# Designing a nanobody against a Streptomyces phosphopantetheine-binding protein

Our target is a phosphopantetheine-binding protein from an unclassified Streptomyces, possibly just one domain of it.

Target sequence: MSETLSRGPKAGSTEEVQQLTLEWVAELLEDPQAGPDDNFLDLGGHSMLALQLSQRAKDRFGAEYDIKVLFEGSIAEAGADLAARTTIS

Starting nanobody, numbered sequentially along the chain: QVQLVESGGGSAQPGGSLRLSCAVSGSIENIIVSGWFRQAPGKQRELVARIMSGSGKTNYADSVKGRFTISRDNGWNTVYLQSNSLKPEDSAVYYCNVITDITERNDVEDYWGQGTQVTVSS

A model of the two together, with the target as the first chain:
Amino acid sequence: MSETLSRGPKAGSTEEVQQLTLEWVAELLEDPQAGPDDNFLDLGGHSMLALQLSQRAKDRFGAEYDIKVLFEGSIAEAGADLAARTTIS
Amino acid sequence: QVQLVESGGGSAQPGGSLRLSCAVSGSIENIIVSGWFRQAPGKQRELVARIMSGSGKTNYADSVKGRFTISRDNGWNTVYLQSNSLKPEDSAVYYCNVITDITERNDVEDYWGQGTQVTVSS
Repeated sequence: MSETLSRGPKAGSTEEVQQLTLEWVAELLEDPQAGPDDNFLDLGGHSMLALQLSQRAKDRFGAEYDIKVLFEGSIAEAGADLAARTTIS
Repeated sequence: QVQLVESGGGSAQPGGSLRLSCAVSGSIENIIVSGWFRQAPGKQRELVARIMSGSGKTNYADSVKGRFTISRDNGWNTVYLQSNSLKPEDSAVYYCNVITDITERNDVEDYWGQGTQVTVSS
């Protein structure tokens, strides 16, 4: 009963972050076939959608995606990069 | 800032080839993605080909796979599109695009050329 209940976002496991990233990408791009090896730009992403994706990450994990990683790499890589940064807090 | 100038467009017969060039000038050290898009009359702009600066990995629209090749000239900051086996449906305005990384803001910037017309006779 001593913990604060309004701390906000919390770290997730790499697998949890990657799964949520994939789900958010699929939802924002309206592409239920989006897979972890796909690239955000290849799926039709752009900087406005990247802002929306990062807002979800901020709300859930307290950090935003590295947009260079998101644009250059796979969805899985973007999620893994985010997870690594949220565990350092 | 980055400026892009396309060249190499023009007319071709079916089965012909064109090599499009995109000269990139200005603050070019932060380019992370380079690509070619096209837009035919009455259609939306579509990706043709893209190359990642770091990995060199490429991606192509299904309609051009095996016929078009994107590449970069490392010494000249030029992006090429070698367009072989041209078809009338390849007729469009072709646009060069680069995306630069703005690391200090965790952001990117898109730059577009003015376009070069490719016309393949029917």

Every structure and binding outcome we look at is a computer prediction, not a measurement.

## CDR2 and the target surface around Asp42 and Glu72

We begin with p.Met52Arg, and the modelled complex seems about as tightly bound as the starting one. In the binder's CDR2, Met52 rests against the target's Glu72. Arginine keeps that contact and reaches further across the target, forming a salt bridge with Asp42, hydrogen-bonding to Asn39 and the Phe71 backbone, and lying against Leu41.

Meanwhile, the binder's Arg50 and Asn59 give up their own bonds to the target's Asp42. The exchange may roughly cancel out, and the starting design remains the current lead.

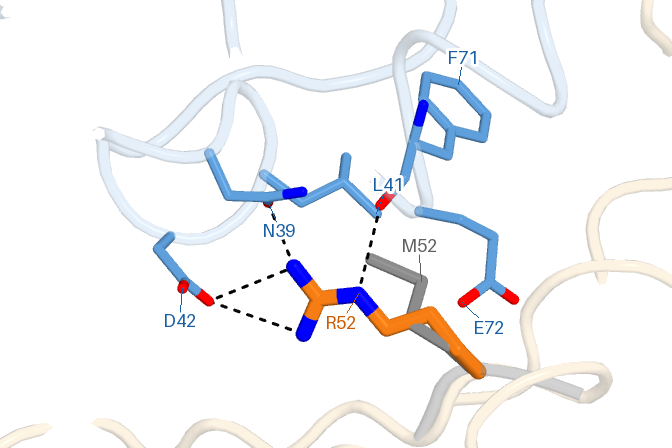
Here is p.Met52Arg near the target's Asn39, Leu41, Asp42, Phe71 and Glu72, with the old binder overlaid on the new pose, the old side chain gray, the new one orange and target residues blue. In every panel, a dashed line is a polar contact in that particular model; the text goes by what most predictions agree on, which may be fewer bonds.

Following p.Met52Arg/p.Asp107Thr, the target is predicted to be bound better than by the current lead. Arg52 again engages the target's Asn39, Leu41, Asp42 and Glu72. In CDR3, Asp107 only grazes the target's Ile67, and threonine only grazes its Leu51.

Since arginine alone makes little difference, the gain appears to need Thr107, though we never see that substitution by itself. Perhaps shedding a negative charge helps against a surface with several acidic residues. Both substitutions go forward.

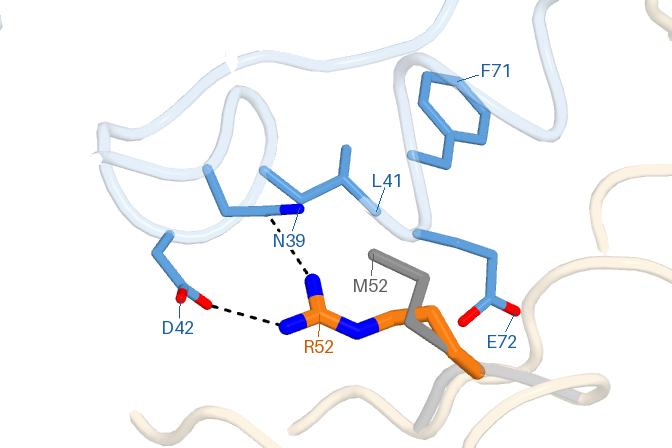
We see p.Met52Arg from the paired candidate beside the target's Asn39, Leu41, Asp42, Phe71 and Glu72, with the old binder superimposed.

Introduced into the binder, p.Ser53Arg gives a predicted affinity that is compromised. Serine and arginine at this CDR2 position both just brush the target's Glu72, so the new charge finds no salt bridge. Elsewhere, the binder's Val33 comes away from the target's Leu41. These small changes don't clearly explain the loss, and we keep the current lead.

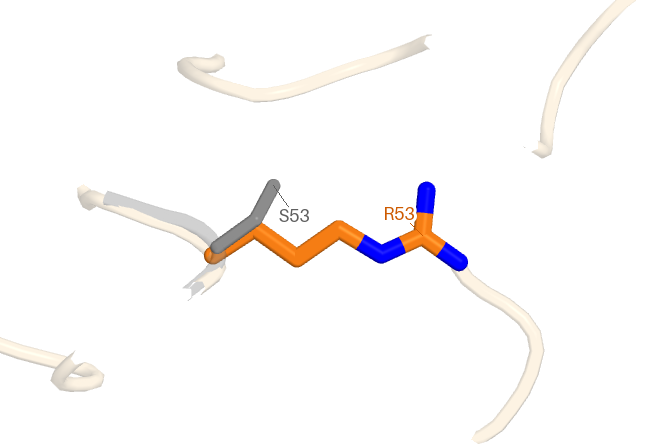
This is p.Ser53Arg, with no target residue near enough to draw.

In terms of predicted binding, p.Ser55Asn is a step backward from the current lead. Ser55, also in CDR2, hydrogen-bonds to the target's Glu72 through both its side chain and its backbone. Asparagine is polar too, yet it hardly reaches that glutamate. A short hydroxyl side chain probably fits the geometry better than a longer amide, so serine stays.

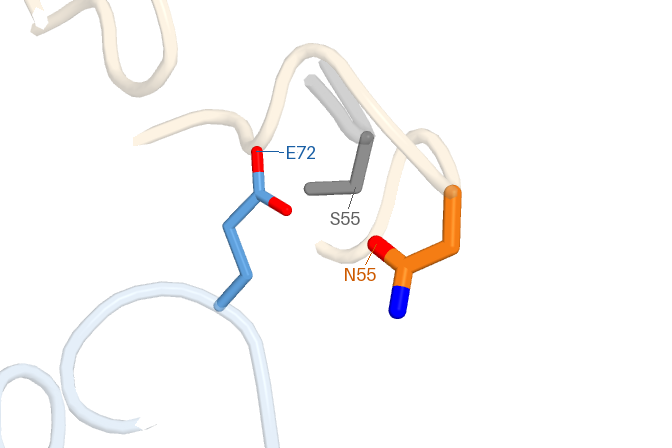
The view shows p.Ser55Asn next to the target's Glu72.

In the p.Val33Ala/p.Gly54Ser candidate, the binder's predicted hold on the target is much weaker. In the current lead, CDR1's Val33 sits against the target's Leu41 and Phe71, while the backbone of CDR2's Gly54 hydrogen-bonds to the target's Glu72.

The candidate has no reliable pose, so we cannot read its new contacts. Alanine offers less hydrophobic surface and serine restricts the backbone more than glycine does, and either could be responsible. Neither is kept.

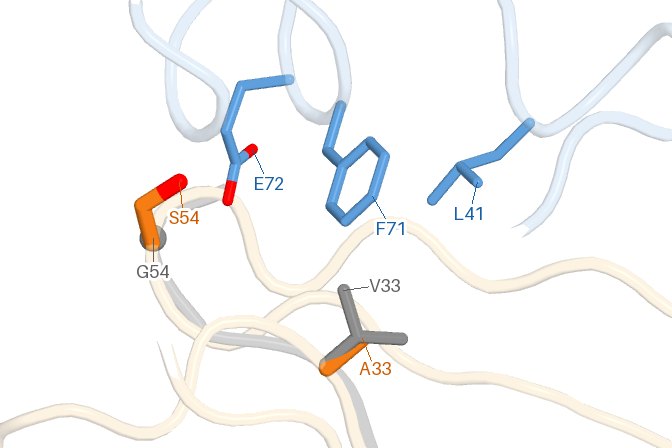
Placed on the earlier design's pose, p.Val33Ala/p.Gly54Ser appears with the target's Leu41, Phe71 and Glu72.

With p.Asn59Thr/p.Ile99Phe introduced, the computed affinity for the target falls. In CDR2, threonine hydrogen-bonds to the target's Asp42, which Asn59 scarcely touches in the current lead. In CDR3, phenylalanine keeps Ile99's contact with the target's Phe71 and adds one with its Leu41.

But the binder's Ile32 and Val33 both lose their packing against that same Phe71. The larger ring may be crowding its neighbors out, although we can't separate the two substitutions. The current lead stands.

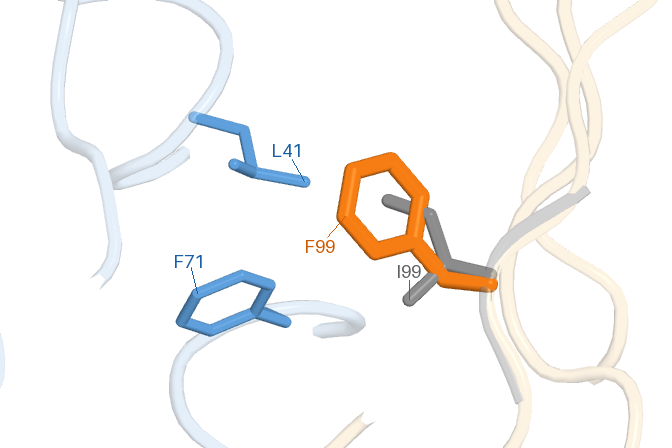
Here p.Ile99Phe faces the target's Leu41 and Phe71, with the old binder overlaid on the new pose.

## CDR3 and the neighboring CDR2 contacts

With p.Thr100Arg/p.Asn106Leu, both in CDR3, the modelled complex seems more tightly bound. Position 100 makes no lasting target contact as either threonine or arginine. At 106, leucine gives up asparagine's hydrogen bond to the target's Glu64 but still lies against that residue. The binder's Asn59 also regains its hydrogen bond to the target's Asp42.

Leucine may suit the nonpolar stem of the glutamate, or arginine may add a longer-range attraction to the acidic surface. We can't assign the credit, and both join the current lead.

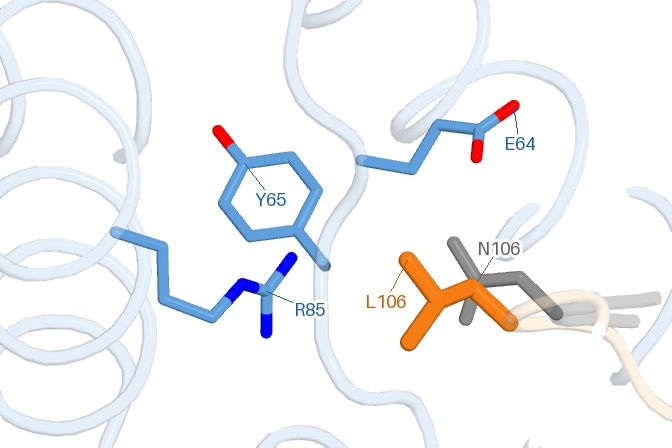
We see p.Asn106Leu among the target's Glu64, Tyr65 and Arg85.

Following p.Ser55Asn/p.Asp110Glu, the target is expected to be bound far worse than by the current lead. Asparagine at 55 again forfeits serine's hydrogen bonds to the target's Glu72. In CDR3, Asp110 hydrogen-bonds to the target's Ser47, whereas the longer glutamate merely brushes it.

Two polar attachments thus disappear together. The drop is larger than with Asn55 alone, which suggests that glutamate contributes, though the background has changed too. We keep neither.

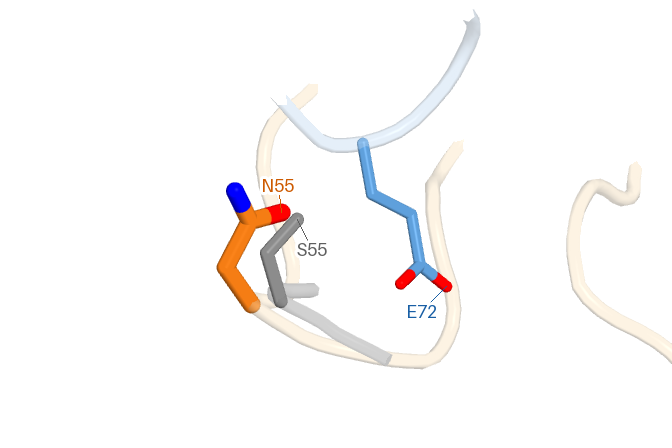
This view shows p.Ser55Asn from the paired candidate alongside the target's Glu72.

Introduced on its own, p.Arg52Ile lowers the predicted affinity. Isoleucine cannot reproduce arginine's salt bridge to the target's Asp42 or its hydrogen bonds to Asn39 and the Phe71 backbone, and it makes only glancing contact with the target's Leu41, Phe71 and Glu72.

Reach may matter here as well as charge, since the long, uncharged methionine does about as well as arginine in the starting design. Arg52 stays.

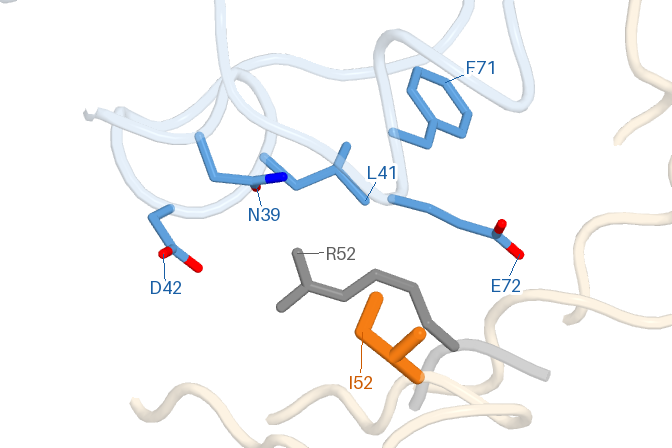
Here is p.Arg52Ile with the target's Asn39, Leu41, Asp42, Phe71 and Glu72.

For predicted binding, p.Thr107Asp/p.Asp110Tyr is a large step backward, and no dependable pose emerges. One substitution restores the original negative charge at 107, where threonine lightly touches the target's Leu51. The other puts a bulky ring in place of the aspartate that bonds to the target's Ser47. Either could plausibly hurt, and the current lead is unchanged.

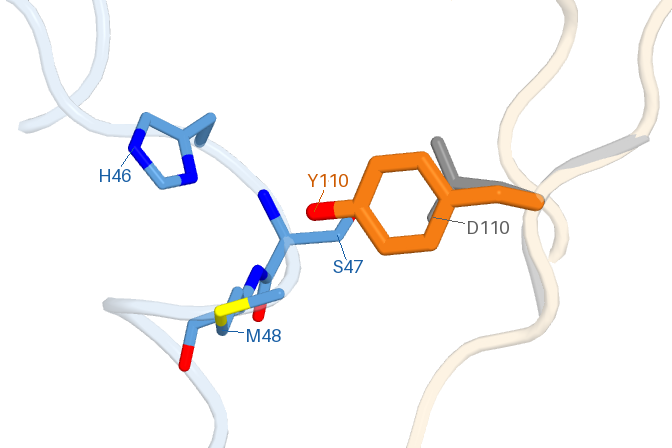
Set onto the earlier design's pose, p.Asp110Tyr is shown by the target's His46, Ser47 and Met48.

## CDR3 along the target's Asp66 and Ser47

In the p.Asp101Tyr candidate, the binder's predicted hold on the target is stronger. CDR3's Asp101 sits close to the target's Asp66, negative charge against negative charge. Tyrosine removes that pairing, hydrogen-bonds to Asp66, and lies against both Asp66 and the target's Lys68.

The binder's Leu106 now also meets the target's Asp66 and makes a backbone-to-backbone hydrogen bond with its Ile67, while the binder's Val108 gains contact with the target's Phe71. Turning a likely repulsion into an attraction appears to outweigh the packing that CDR1 loses on Phe71. Tyr101 goes into the current lead.

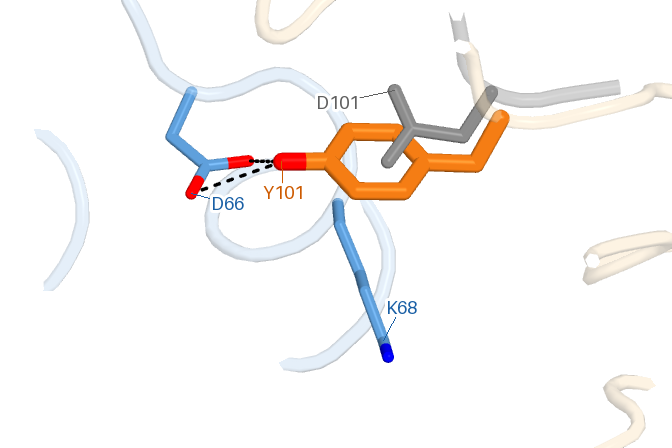
We see p.Asp101Tyr beside the target's Asp66 and Lys68.

With p.Asp110Asn introduced, the computed affinity falls sharply. Asparagine is nearly the same size as aspartate and still hydrogen-bonds to the target's Ser47, so the contacts don't account for this. The charged carboxylate may make a stronger bond or help hold CDR3 in shape. Because this substitution stands alone, it is our clearest evidence for keeping Asp110.

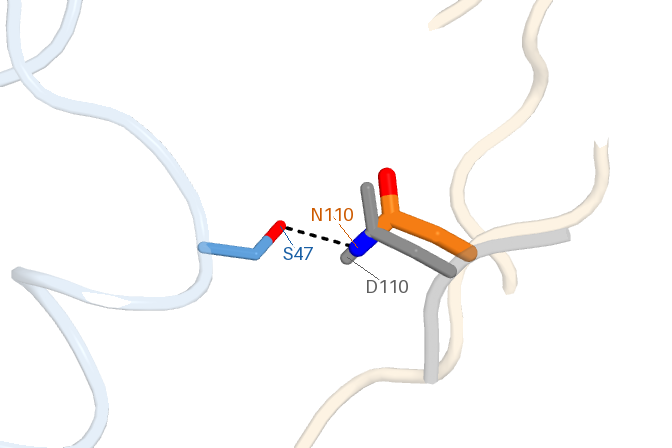
The close-up shows p.Asp110Asn and the target's Ser47.

With p.Val33Ala/p.Leu106Asn, the modelled complex seems far more loosely bound, and the binder shifts on the target. Val33 now only skims the target's Leu41 and Phe71, while alanine settles against Leu41. Asparagine at 106 hydrogen-bonds to the target's Asp66, but loses leucine's packing on Asp66 and Arg85 and its backbone bond to Ile67.

The binder's Tyr101 also lets go of the target's Asp66. One new hydrogen bond seems poor compensation for that arrangement, whichever substitution drives the shift. Both are dropped.

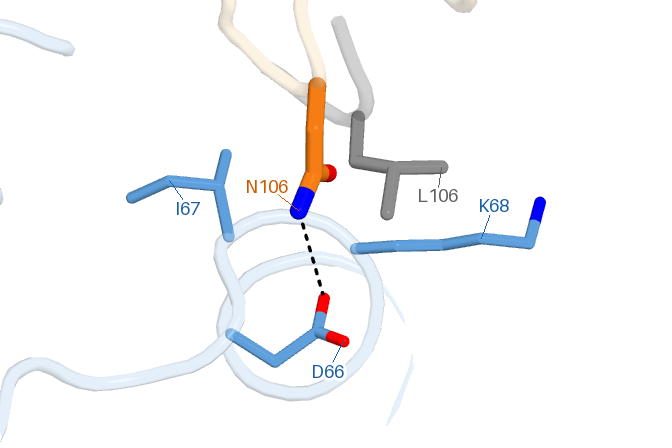
Here p.Leu106Asn lies near the target's Asp66, Ile67 and Lys68, with the old binder superimposed on the new pose.

Following p.Leu106Lys/p.Asp110Val, the target is predicted to be bound much worse than by the current lead, with no pose we can trust. Lysine would bring a positive charge to where leucine rests on the target's Arg85, although the target's acidic Asp66 is also nearby. Valine has no side-chain group to bond with the target's Ser47. Losing Asp110 could be enough by itself, so we learn little about lysine and keep neither.

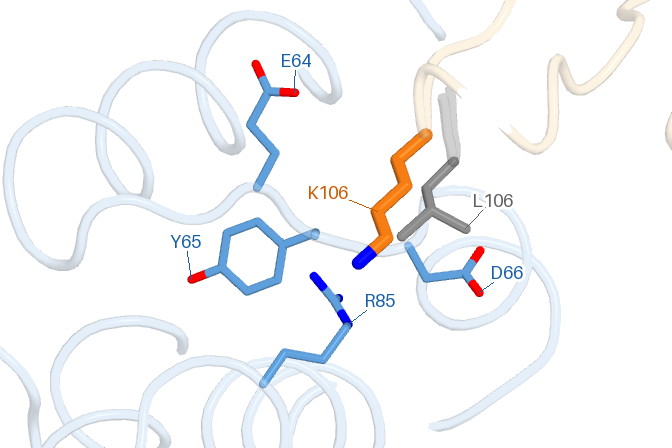
Overlaid on the earlier design's pose, p.Leu106Lys appears with the target's Glu64, Tyr65, Asp66 and Arg85.

## The loops around the target's Ile67 and Phe71

Introduced together, p.Val33Phe/p.Thr107Lys give a predicted affinity that is severely compromised. Both original residues sit at the fringe of the contact, Val33 near the target's Leu41 and Phe71, and Thr107 near its Leu51 and Ile67. A large ring may not fit the first site, and a charge may not suit the hydrophobic neighbors of the second. With no credible pose, these remain guesses, and the current lead stays.

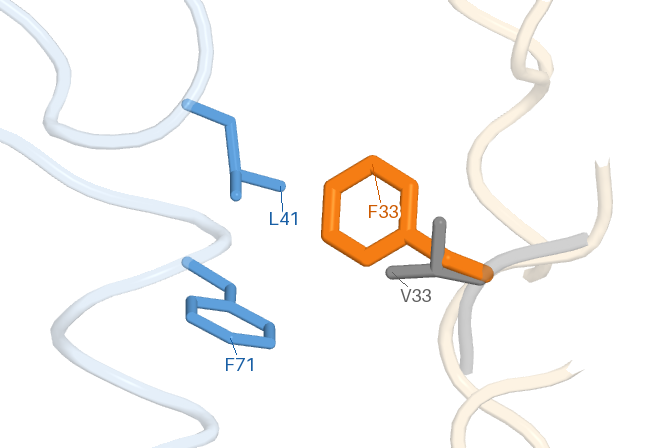
We see p.Val33Phe placed on the earlier design's pose, near the target's Leu41 and Phe71.

In terms of modelled binding, p.Gly54Ser/p.Val108Pro is a major setback. Gly54 has no persistent target contact in the current lead, and serine adds only a faint touch on the target's Glu72. CDR3's Val108 spans the target's Ile67 and Phe71, whereas proline keeps only Ile67.

Lost hydrophobic contact could explain this, as could reduced backbone freedom in either loop. Neither substitution is carried forward.

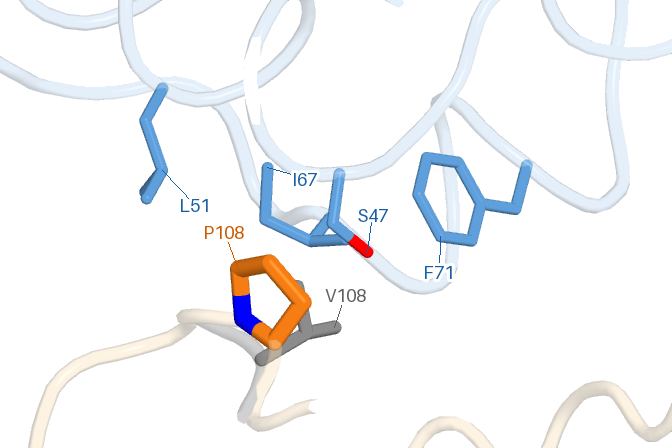
This is p.Val108Pro with the target's Ser47, Leu51, Ile67 and Phe71.

In the p.Gly54Asn/p.Tyr101Leu candidate, the binder's expected hold is far weaker, and its placement on the target is uncertain. Leucine lacks the hydroxyl and flat ring with which Tyr101 engages the target's Asp66 and Lys68. Asparagine, meanwhile, replaces a glycine that makes no regular contact but may allow CDR2 to turn. We cannot divide the loss between them, and both are set aside.

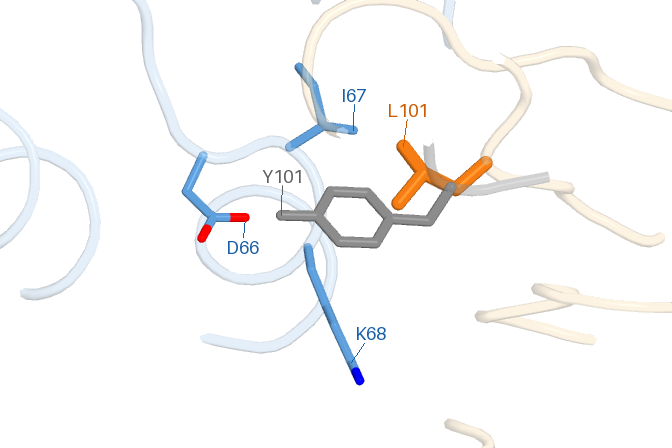
Laid onto the earlier design's pose, p.Tyr101Leu is shown with the target's Asp66, Ile67 and Lys68.

## What this target asks of a binder

The best design overall carries p.Met52Arg/p.Thr100Arg/p.Asp101Tyr/p.Asn106Leu/p.Asp107Thr. It is predicted to bind far better than the starting nanobody, and its interface is modelled with confidence.

Final sequence: QVQLVESGGGSAQPGGSLRLSCAVSGSIENIIVSGWFRQAPGKQRELVARIRSGSGKTNYADSVKGRFTISRDNGWNTVYLQSNSLKPEDSAVYYCNVIRYITERLTVEDYWGQGTQVTVSS

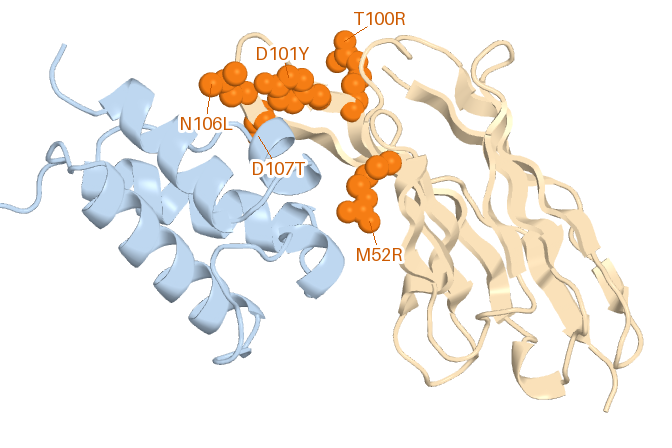
The whole final complex shows the target in pale blue and the binder in pale orange, with side chains that differ from the start as orange spheres.

So what do the predictions favor? Around the target's Asp42, they favor long basic side chains and hydrogen-bond donors. The binder's Arg52 and Lys57 form salt bridges to it, Asn59 adds a hydrogen bond, and Arg50 reaches the backbone of the target's Gly45. Near the target's Glu72, they prefer the small serines at binder positions 53 and 55.

Against the target's Ile67 and Phe71, they favor medium-sized hydrophobic side chains, here the binder's Ile99 and Val108. Facing the target's Asp66 and Lys68, they favor an aromatic hydrogen-bond donor, Tyr101, supported by the binder's Leu106 and Ile32. Opposite the target's Ser47 they favor aspartate at binder position 110, where even asparagine fares much worse.

The predictions argue against a negative charge at binder position 101, probably at 107 too, and against short, branched isoleucine at 52. Every candidate that alters the binder's Val33 or Gly54 also does much worse, though always alongside another substitution, so leaving those two alone is the cautious choice.